The binder covers an exposed β-strand on a bacterial DUF3768 domain-containing protein, together with the largely hydrophobic surface that nearby helices and a loop form beside it. The structures and outcomes described here all come from computation, not measurement.

Target sequence: MDGNDTTTHAHMPTSRTSRIAYLNDELRCHLRGGQLAVTYGILDFHGGVYVPEILERVRAFSDFSADNDPYYERDFGAFDFLGHRINWKIDYYDLDMRYRSTDPADPAITIRLLTVMLAAEY

Starting minibinder: MKATLIYKYKGKEHTKDLAPGSTITENEDESLTFSVPFGKGIKIVFTVGADDDDDDVILLLDFN

The predicted pose of the binder on its target:
Amino acid sequence: MDGNDTTTHAHMPTSRTSRIAYLNDELRCHLRGGQLAVTYGILDFHGGVYVPEILERVRAFSDFSADNDPYYERDFGAFDFLGHRINWKIDYYDLDMRYRSTDPADPAITIRLLTVMLAAEY
Amino acid sequence: MKATLIYKYKGKEHTKDLAPGSTITENEDESLTFSVPFGKGIKIVFTVGADDDDDDVILLLDFN
């Protein structure tokens, strides 16, 4: 057995995807390590009275599956709220917020942005 | 936590840095309102108004 293969295998438990999903959960569930954007549709929805409850639903979201989270990054979700479809999504930008980050698993070069919006606003 | 609001008001785009504890207000229907904080005491609130209904409004919260 070659040492290269052993080294690669020993690193599997902390895969890059697992690190990305961890950082995404830190932002979504604990409001750490990123930015949260709340769009007009959410801010205007019923005069803003439900924003805290909508954000709680985003925090508590757990309906991930291979169908809606095929890359296992836990970077997108959607749920129904008072007859409307709410979407939340995490995007990864470089520090200039100009392009996608070159390494979403590295918070030192990534701005992680969680956006909460009405599906109709997409 | 740092909060930034991007909005249109009376035909112009604005970017406002909102200090912790935020607020603003005005009204008497030159609207505005806001409020913001977002933690244990929650809040956010909103409004804006004054002229156009505006779908360019975004509240950005930074959690360092």

In the starting design, the binder's third strand pairs with the target's strand. Backbone hydrogen bonds join binder V57 to target Y40, L59 to V38, L61 to L36, and F63 to G33 and G34. Binder loop residues cover the adjoining surface: F38 rests on target L31 and L55, I42 on P52, I44 on V51, and F46 on L43. Each trial mutates the binder and is compared with the template, the best design so far, which at first is this starting sequence.

Trial 1, D55P+F63Q, is computed to be strongly unfavorable. In the template, binder F63 lies against target L31 and L36, while binder D55 only grazes target Y40. The variant has no reliably predicted placement, so its contacts are unknown. Glutamine is plausibly a poor partner for the leucines, though proline may also constrain the loop leading into the strand.

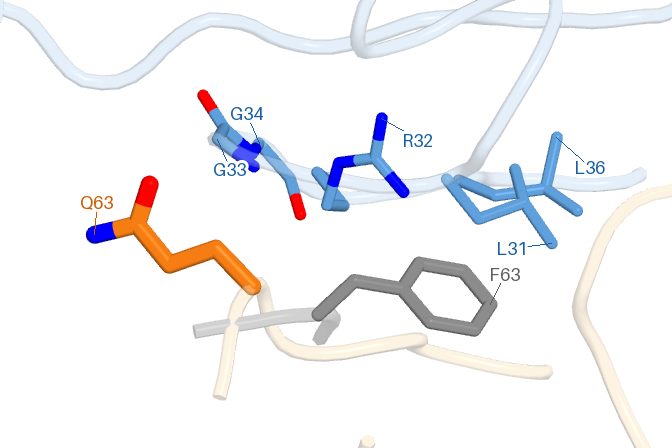
F63Q, with the old side chain in gray, the new one in orange, and target L31, R32, G33, G34 and L36 in blue. Only one of the repeated predictions is pictured each time, with dashes for its possible hydrogen bonds; the text follows the consensus of the predictions, so the two can differ.

For trial 2, F46Y+D54M, the computed result is also very unfavorable. Binder F46 normally covers target L43, and binder D54 brushes target Y40. Tyrosine keeps the ring but adds a hydroxyl that could be costly to bury, and methionine removes a loop charge. The modelled complex is too uncertain to show which matters.

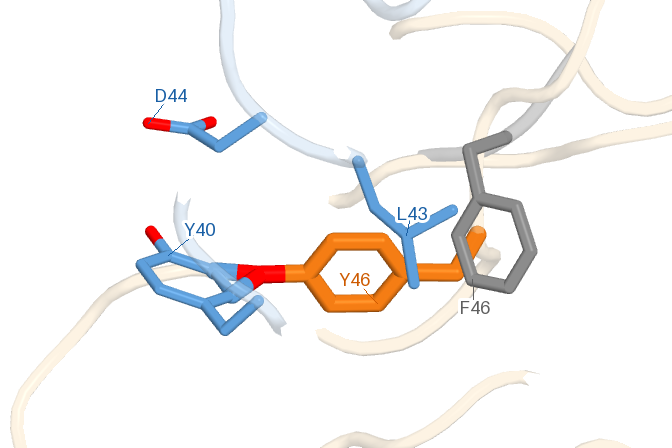
F46Y beside target Y40, L43 and D44.

Trial 3 combines F38A+L59M and is computed to be unfavorable by a wide margin. Alanine removes the binder ring that spans target L31 and L55. Methionine can still offer a backbone hydrogen bond to target V38, but replaces the leucine on target L43 with a more flexible chain. Poorer hydrophobic packing may explain why no dependable binding mode emerges.

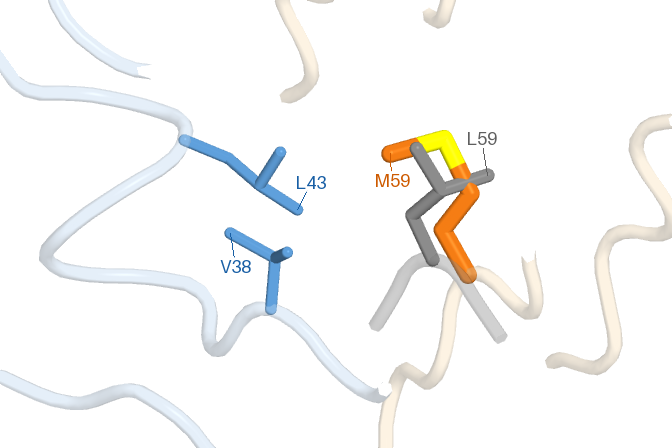
L59M with target V38 and L43.

In trial 4, F38I+F63G is computed to be highly unfavorable. Both binder phenylalanines touch target L31 in the template, so this pair removes aromatic cover from the loop and the strand at once. Glycine may also loosen the strand where it bonds to target G33 and G34. These are inferences, since the variant cannot be placed with confidence.

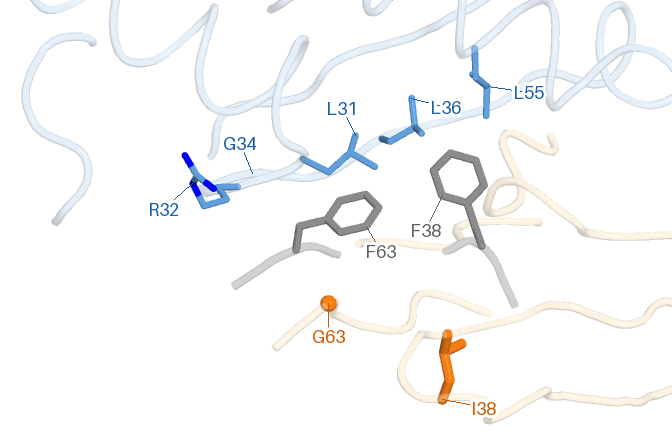
F63G and F38I overlaid on the template's pose, near target L31, R32, G34, L36 and L55.

The pair in trial 5, F46V+F63R, is computed to be unfavorable. Valine has less reach than the ring that meets target L43, and arginine brings a charge to the position facing target L31 and L36. The setback is milder than the preceding ones, but the binder's position is again uncertain and no contacts explain the difference.

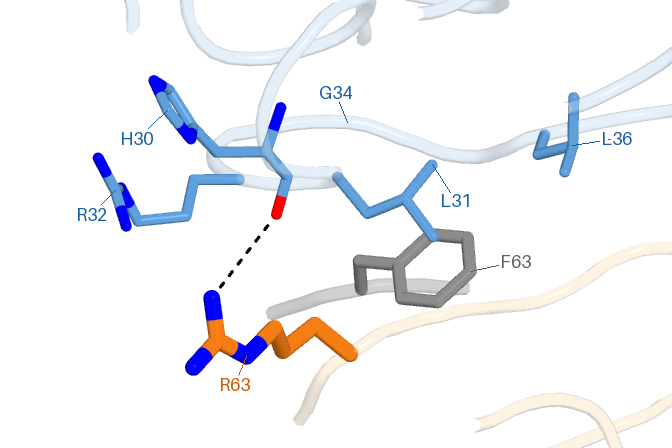
F63R among target H30, L31, R32, G34 and L36.

Trial 6, F46M+F63S, is computed to be sharply unfavorable. Methionine keeps a nonpolar side chain at the position over target L43, whereas serine is small and polar and could hardly replace a ring against target L31 and L36. No trustworthy complex is predicted, and the cost cannot be divided between the mutations.

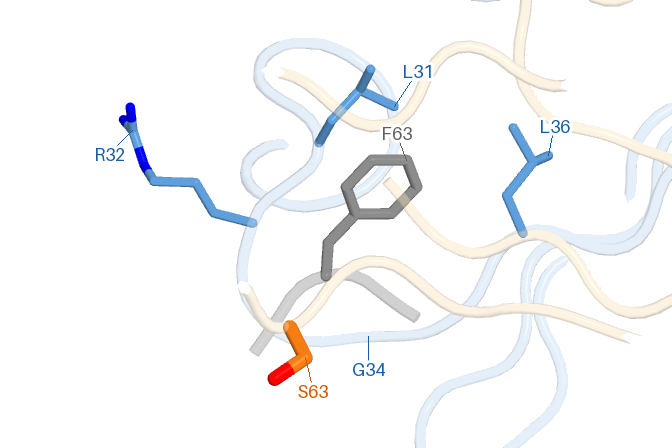
F63S superimposed on the template's pose, with target L31, R32, G34 and L36.

With F46H+V57Y, trial 7 has a very unfavorable computed outcome. Histidine offers target L43 a smaller, more polar ring. Binder V57 both leans on target Y40 and bonds to its backbone, so a bulky tyrosine might crowd that end of the strand pair. The prediction leaves the binder's placement unresolved and confirms neither idea.

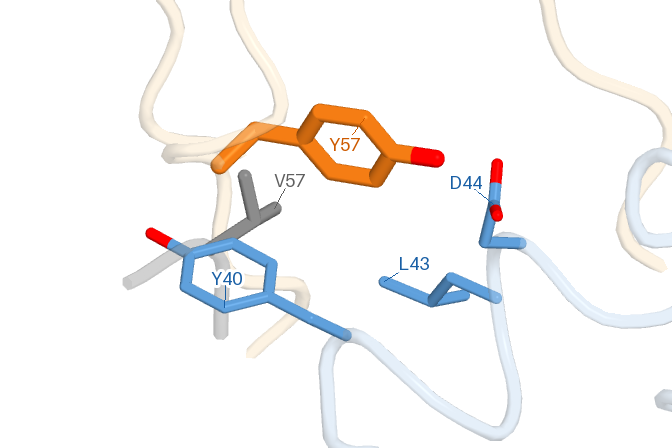
V57Y near target Y40, L43 and D44.

Trial 8 makes V45Y+F63Q, which is computed to be strongly unfavorable. Binder V45 only skims target L43, G47 and G48 in the template, and the variant has no credible docked arrangement. F63Q has now fared badly with different partners, which points toward the lost ring on target L31 and L36, although it is never tested alone.

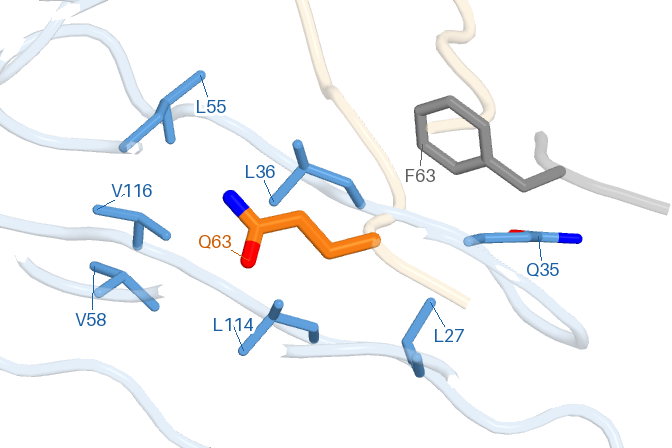
F63Q laid onto the template's pose, with target residues including L27, Q35, L36 and L55.

D55W+D62L, in trial 9, is computed to be heavily unfavorable. Binder D55 sits at the fringe of target Y40, and binder D62 lies against target Q35. Both acidic side chains become hydrophobic, and the model no longer settles on a binding position. The modest original contacts do not explain so large a loss.

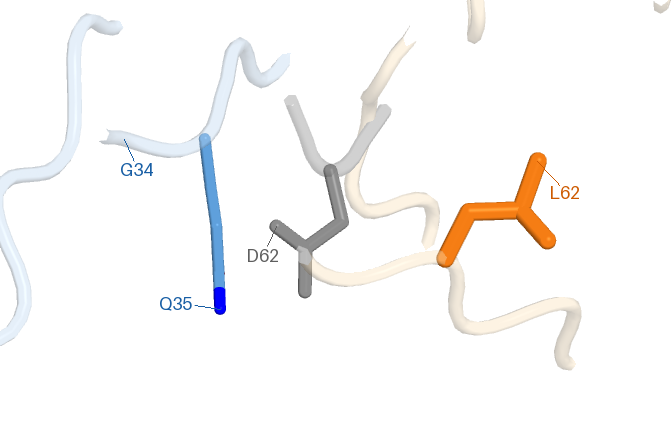
D62L overlaid on the template's pose beside target G34 and Q35.

In trial 10, I58S+N64E is computed to be very unfavorable. Binder I58 rests on target A37, and serine gives up both its nonpolar bulk and its strong preference for β-structure. Glutamate adds charge at the binder's C-terminus, where N64 lightly meets target G33. Either could contribute, as the variant's contacts cannot be reliably assigned.

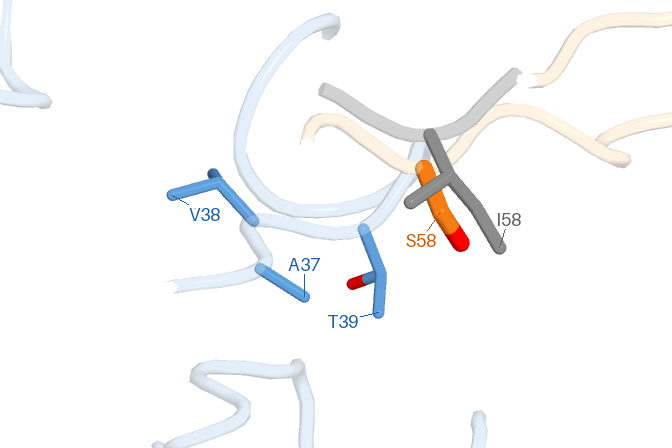
I58S alongside target A37, V38 and T39.

Trial 11, F38M+D62K, gives an unfavorable computed result. Methionine is hydrophobic but lacks the flat face that binder F38 presents to target L31 and L55, and lysine reverses the charge next to target Q35. The binding geometry is uncertain, as it is with alanine or isoleucine at binder position 38, suggesting that the ring matters there.

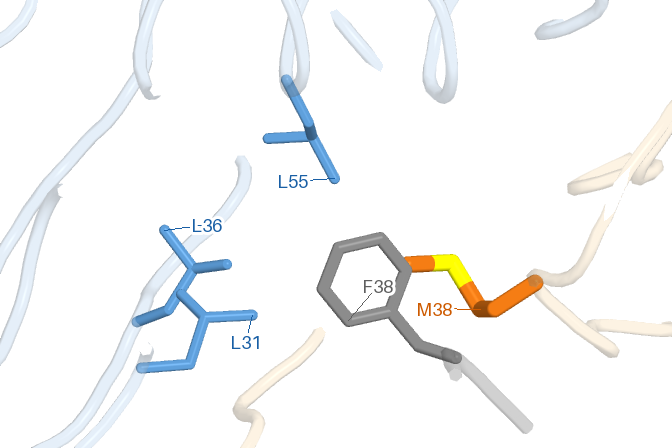
F38M with target L31, L36 and L55.

Trial 12, V57A+L61F, is computed to be favorable and becomes the template. Binder A57 retains the backbone hydrogen bond and packing with target Y40, and binder F61 does the same with target L36. Binder F38 now reaches target L36 as well. The larger ring at position 61 may fill out this hydrophobic cluster, though its effect cannot be separated from that of the alanine.

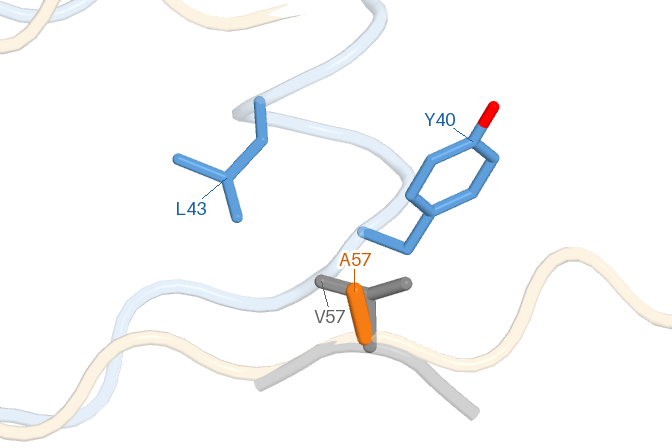
V57A beside target Y40 and L43.

In trial 13, D55I+F63N is computed to be strongly unfavorable. Binder D55 sits against target Y40 in this template, and binder F63 still covers target L31 and L36. With both replaced, the complex cannot be modelled confidently. Asparagine fits the pattern of the other polar substitutions at position 63, and having F61 nearby does not rescue the variant.

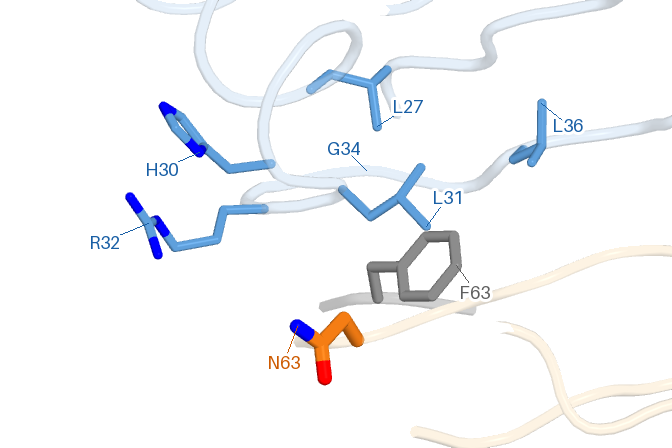
F63N among target L27, H30, L31, R32, G34 and L36.

For K43R+L59R, trial 14, the computed effect is highly unfavorable. The first mutation conserves charge at a binder position that hardly meets target P52. The second puts a charge in the middle of the paired strand, where binder L59 contacts target L43 and bonds to target V38. Burying that arginine is the likelier problem, but there is no dependable structure to check.

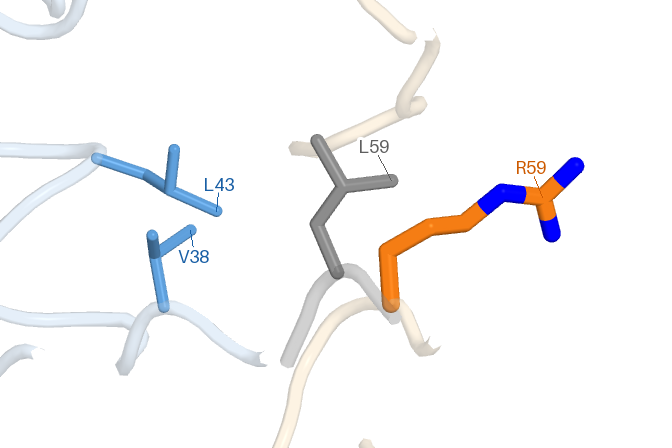
L59R near target V38 and L43.

Trial 15, D52M+D62I, is computed to be roughly neutral, and the template stays. Binder position 52 has no consistent target contact before or after, and I62 lies on target Q35 as the aspartate does. Binder F63 gains packing with target L27 and Q35 but loses its backbone hydrogen bond to target G33, changes that may offset each other. A hydrophobic residue can thus be tolerated at position 62, so hydrophobicity there is unlikely to explain trial 9 by itself.

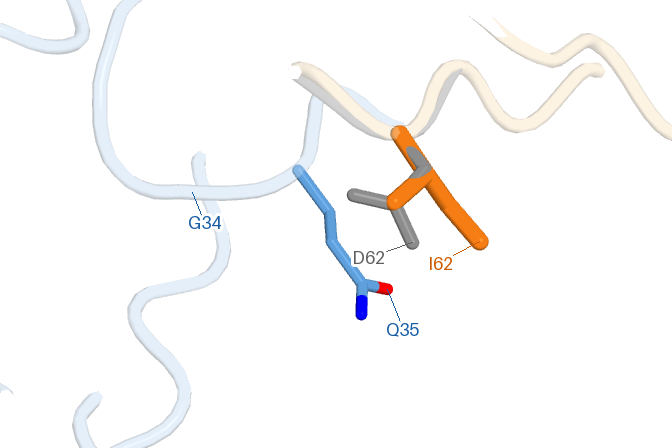
D62I next to target G34 and Q35.

In trial 16, V48L+N64Y is computed to be strongly favorable, and both mutations enter the template. Binder L48 reaches target Y40, whereas the shorter valine has no regular partner. Binder N64 only brushes target G33 and G34, but Y64 lies across target G33, G34, Q35 and I111 and hydrogen bonds to the backbone of target R112. Glycines leave the backbone exposed for a flat ring to rest on, which may suit tyrosine here. Added contact at both ends of the strand pair appears to outweigh binder D62 losing touch with target Q35, although neither mutation is isolated.

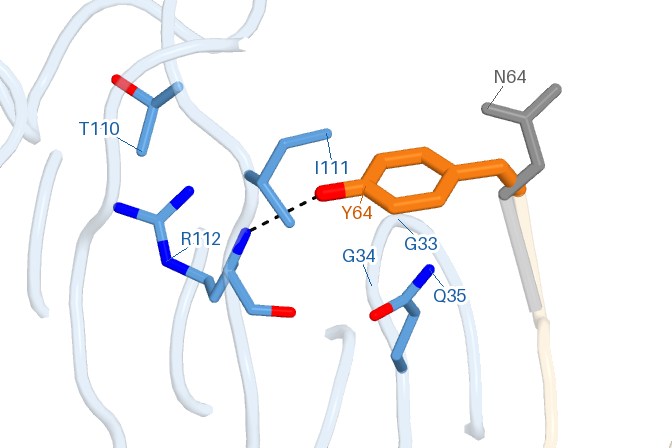
N64Y with target G33, G34, Q35, T110, I111 and R112.

Trial 17 introduces I44Y+V45H and is computed to be unfavorable. Binder Y44 meets target V51 just as isoleucine does, gaining no partner for its extra bulk, while H45 loses valine's faint contact with target G47, G48 and V49. Elsewhere, binder D55 gains a hydrogen bond to target Y40 and binder L60 gains contact with target Q35. The contacts give no clear cause, though larger, more polar residues may fit this loop less well.

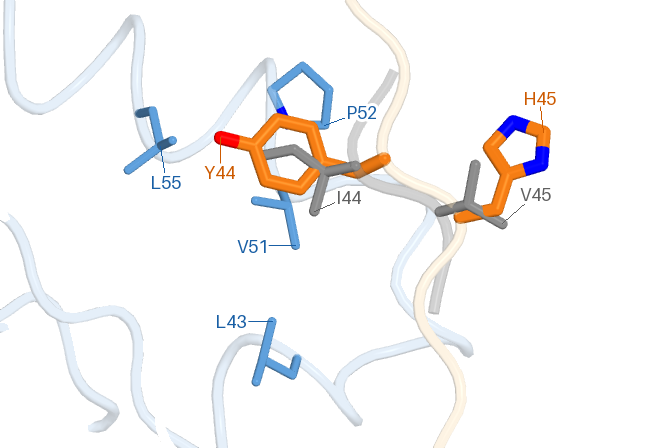
I44Y and V45H near target L43, V51, P52 and L55.

The computed outcome of trial 18, F46I+F61W, is very unfavorable. Binder I46 still touches target L43, and W61 keeps the backbone bond and packing with target L36 while extending to target V38. Binder A57, however, stops packing against target Y40. Tryptophan may be too large for a position that accepts leucine and phenylalanine, or isoleucine may cover target L43 less well than a ring. Keeping the same partners does not guarantee the same fit.

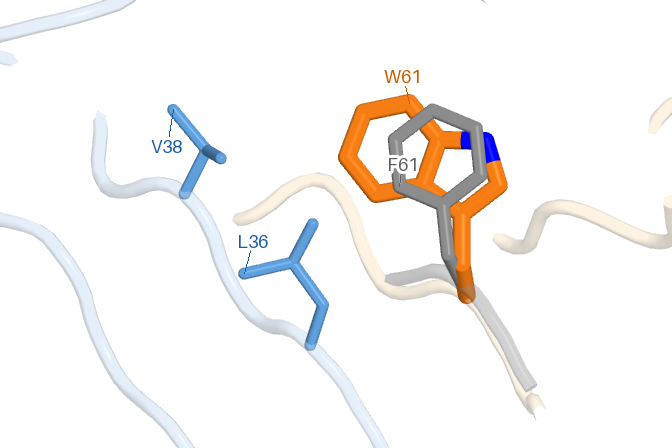
F61W beside target L36 and V38.

Trial 19, D55N+L60I, is computed to be favorable and is carried forward. Binder I60 contacts target Q35 as well as A37, where leucine in the template meets only A37, and its β-branched shape suits a strand. Binder N55 touches target Y40 more lightly than aspartate does. Better strand packing or the removal of a charge from a very acidic loop could account for the gain. Binder A57 again loses its packing on target Y40, so that loss alone is unlikely to explain trial 18.

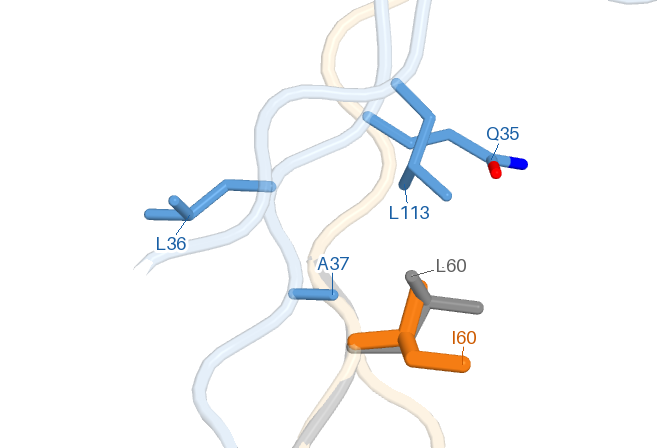
L60I with target Q35, L36, A37 and L113.

The best design overall carries V48L+D55N+V57A+L60I+L61F+N64Y, from trials 12, 16 and 19. It is computed to be far more favorable than the start, and its interface is predicted with confidence.

Final sequence: MKATLIYKYKGKEHTKDLAPGSTITENEDESLTFSVPFGKGIKIVFTLGADDDDNDAILIFDFY

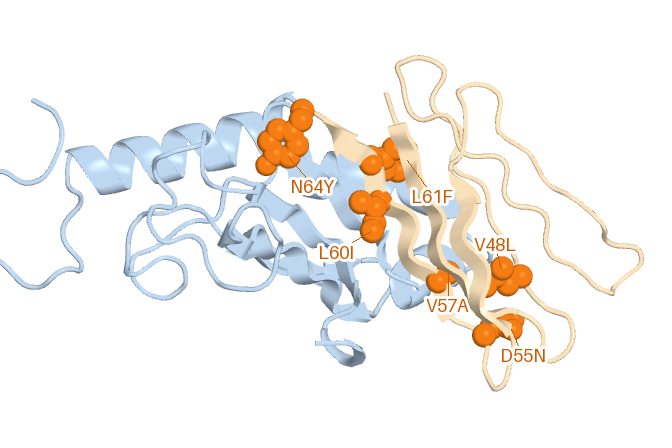
The whole final complex, with the target in pale blue, the binder in pale orange, and side chains that differ from the start as orange spheres.

Against this target, the predictions favor a binder strand whose positions 57, 59, 61 and 63 pair with the target backbone between Y40 and G33, backed by closely fitted hydrophobic side chains. Position 57 can be as small as alanine. The preferred residues further along are leucine at 59 against target L43, phenylalanine at 61 against target L36, and phenylalanine at 63 across target L31 and L36, with isoleucines at 58 and 60 over target A37 and Q35.

Around the strand, the predictions favor keeping binder F38 on target L31, L36 and L55, binder F46 on target L43, and binder I42 and I44 on target P52 and V51. The largest computed gain comes with extending the interface at both ends, through a leucine at 48 that reaches target Y40 and a tyrosine at 64 that covers target G33, G34, Q35 and I111 and, in the final design, bonds to the backbone of target T110 and R112.

The predictions argue against polar, charged or tiny residues at binder position 63, replacing the phenylalanines at 38 or 46, a charge at 59, and extra bulk such as tyrosine at 44 or 57 or tryptophan at 61. Because every trial changes two residues, these preferences are inferences, firmest at positions 38, 46 and 63, where several different replacements all accompany an unfavorable computed result.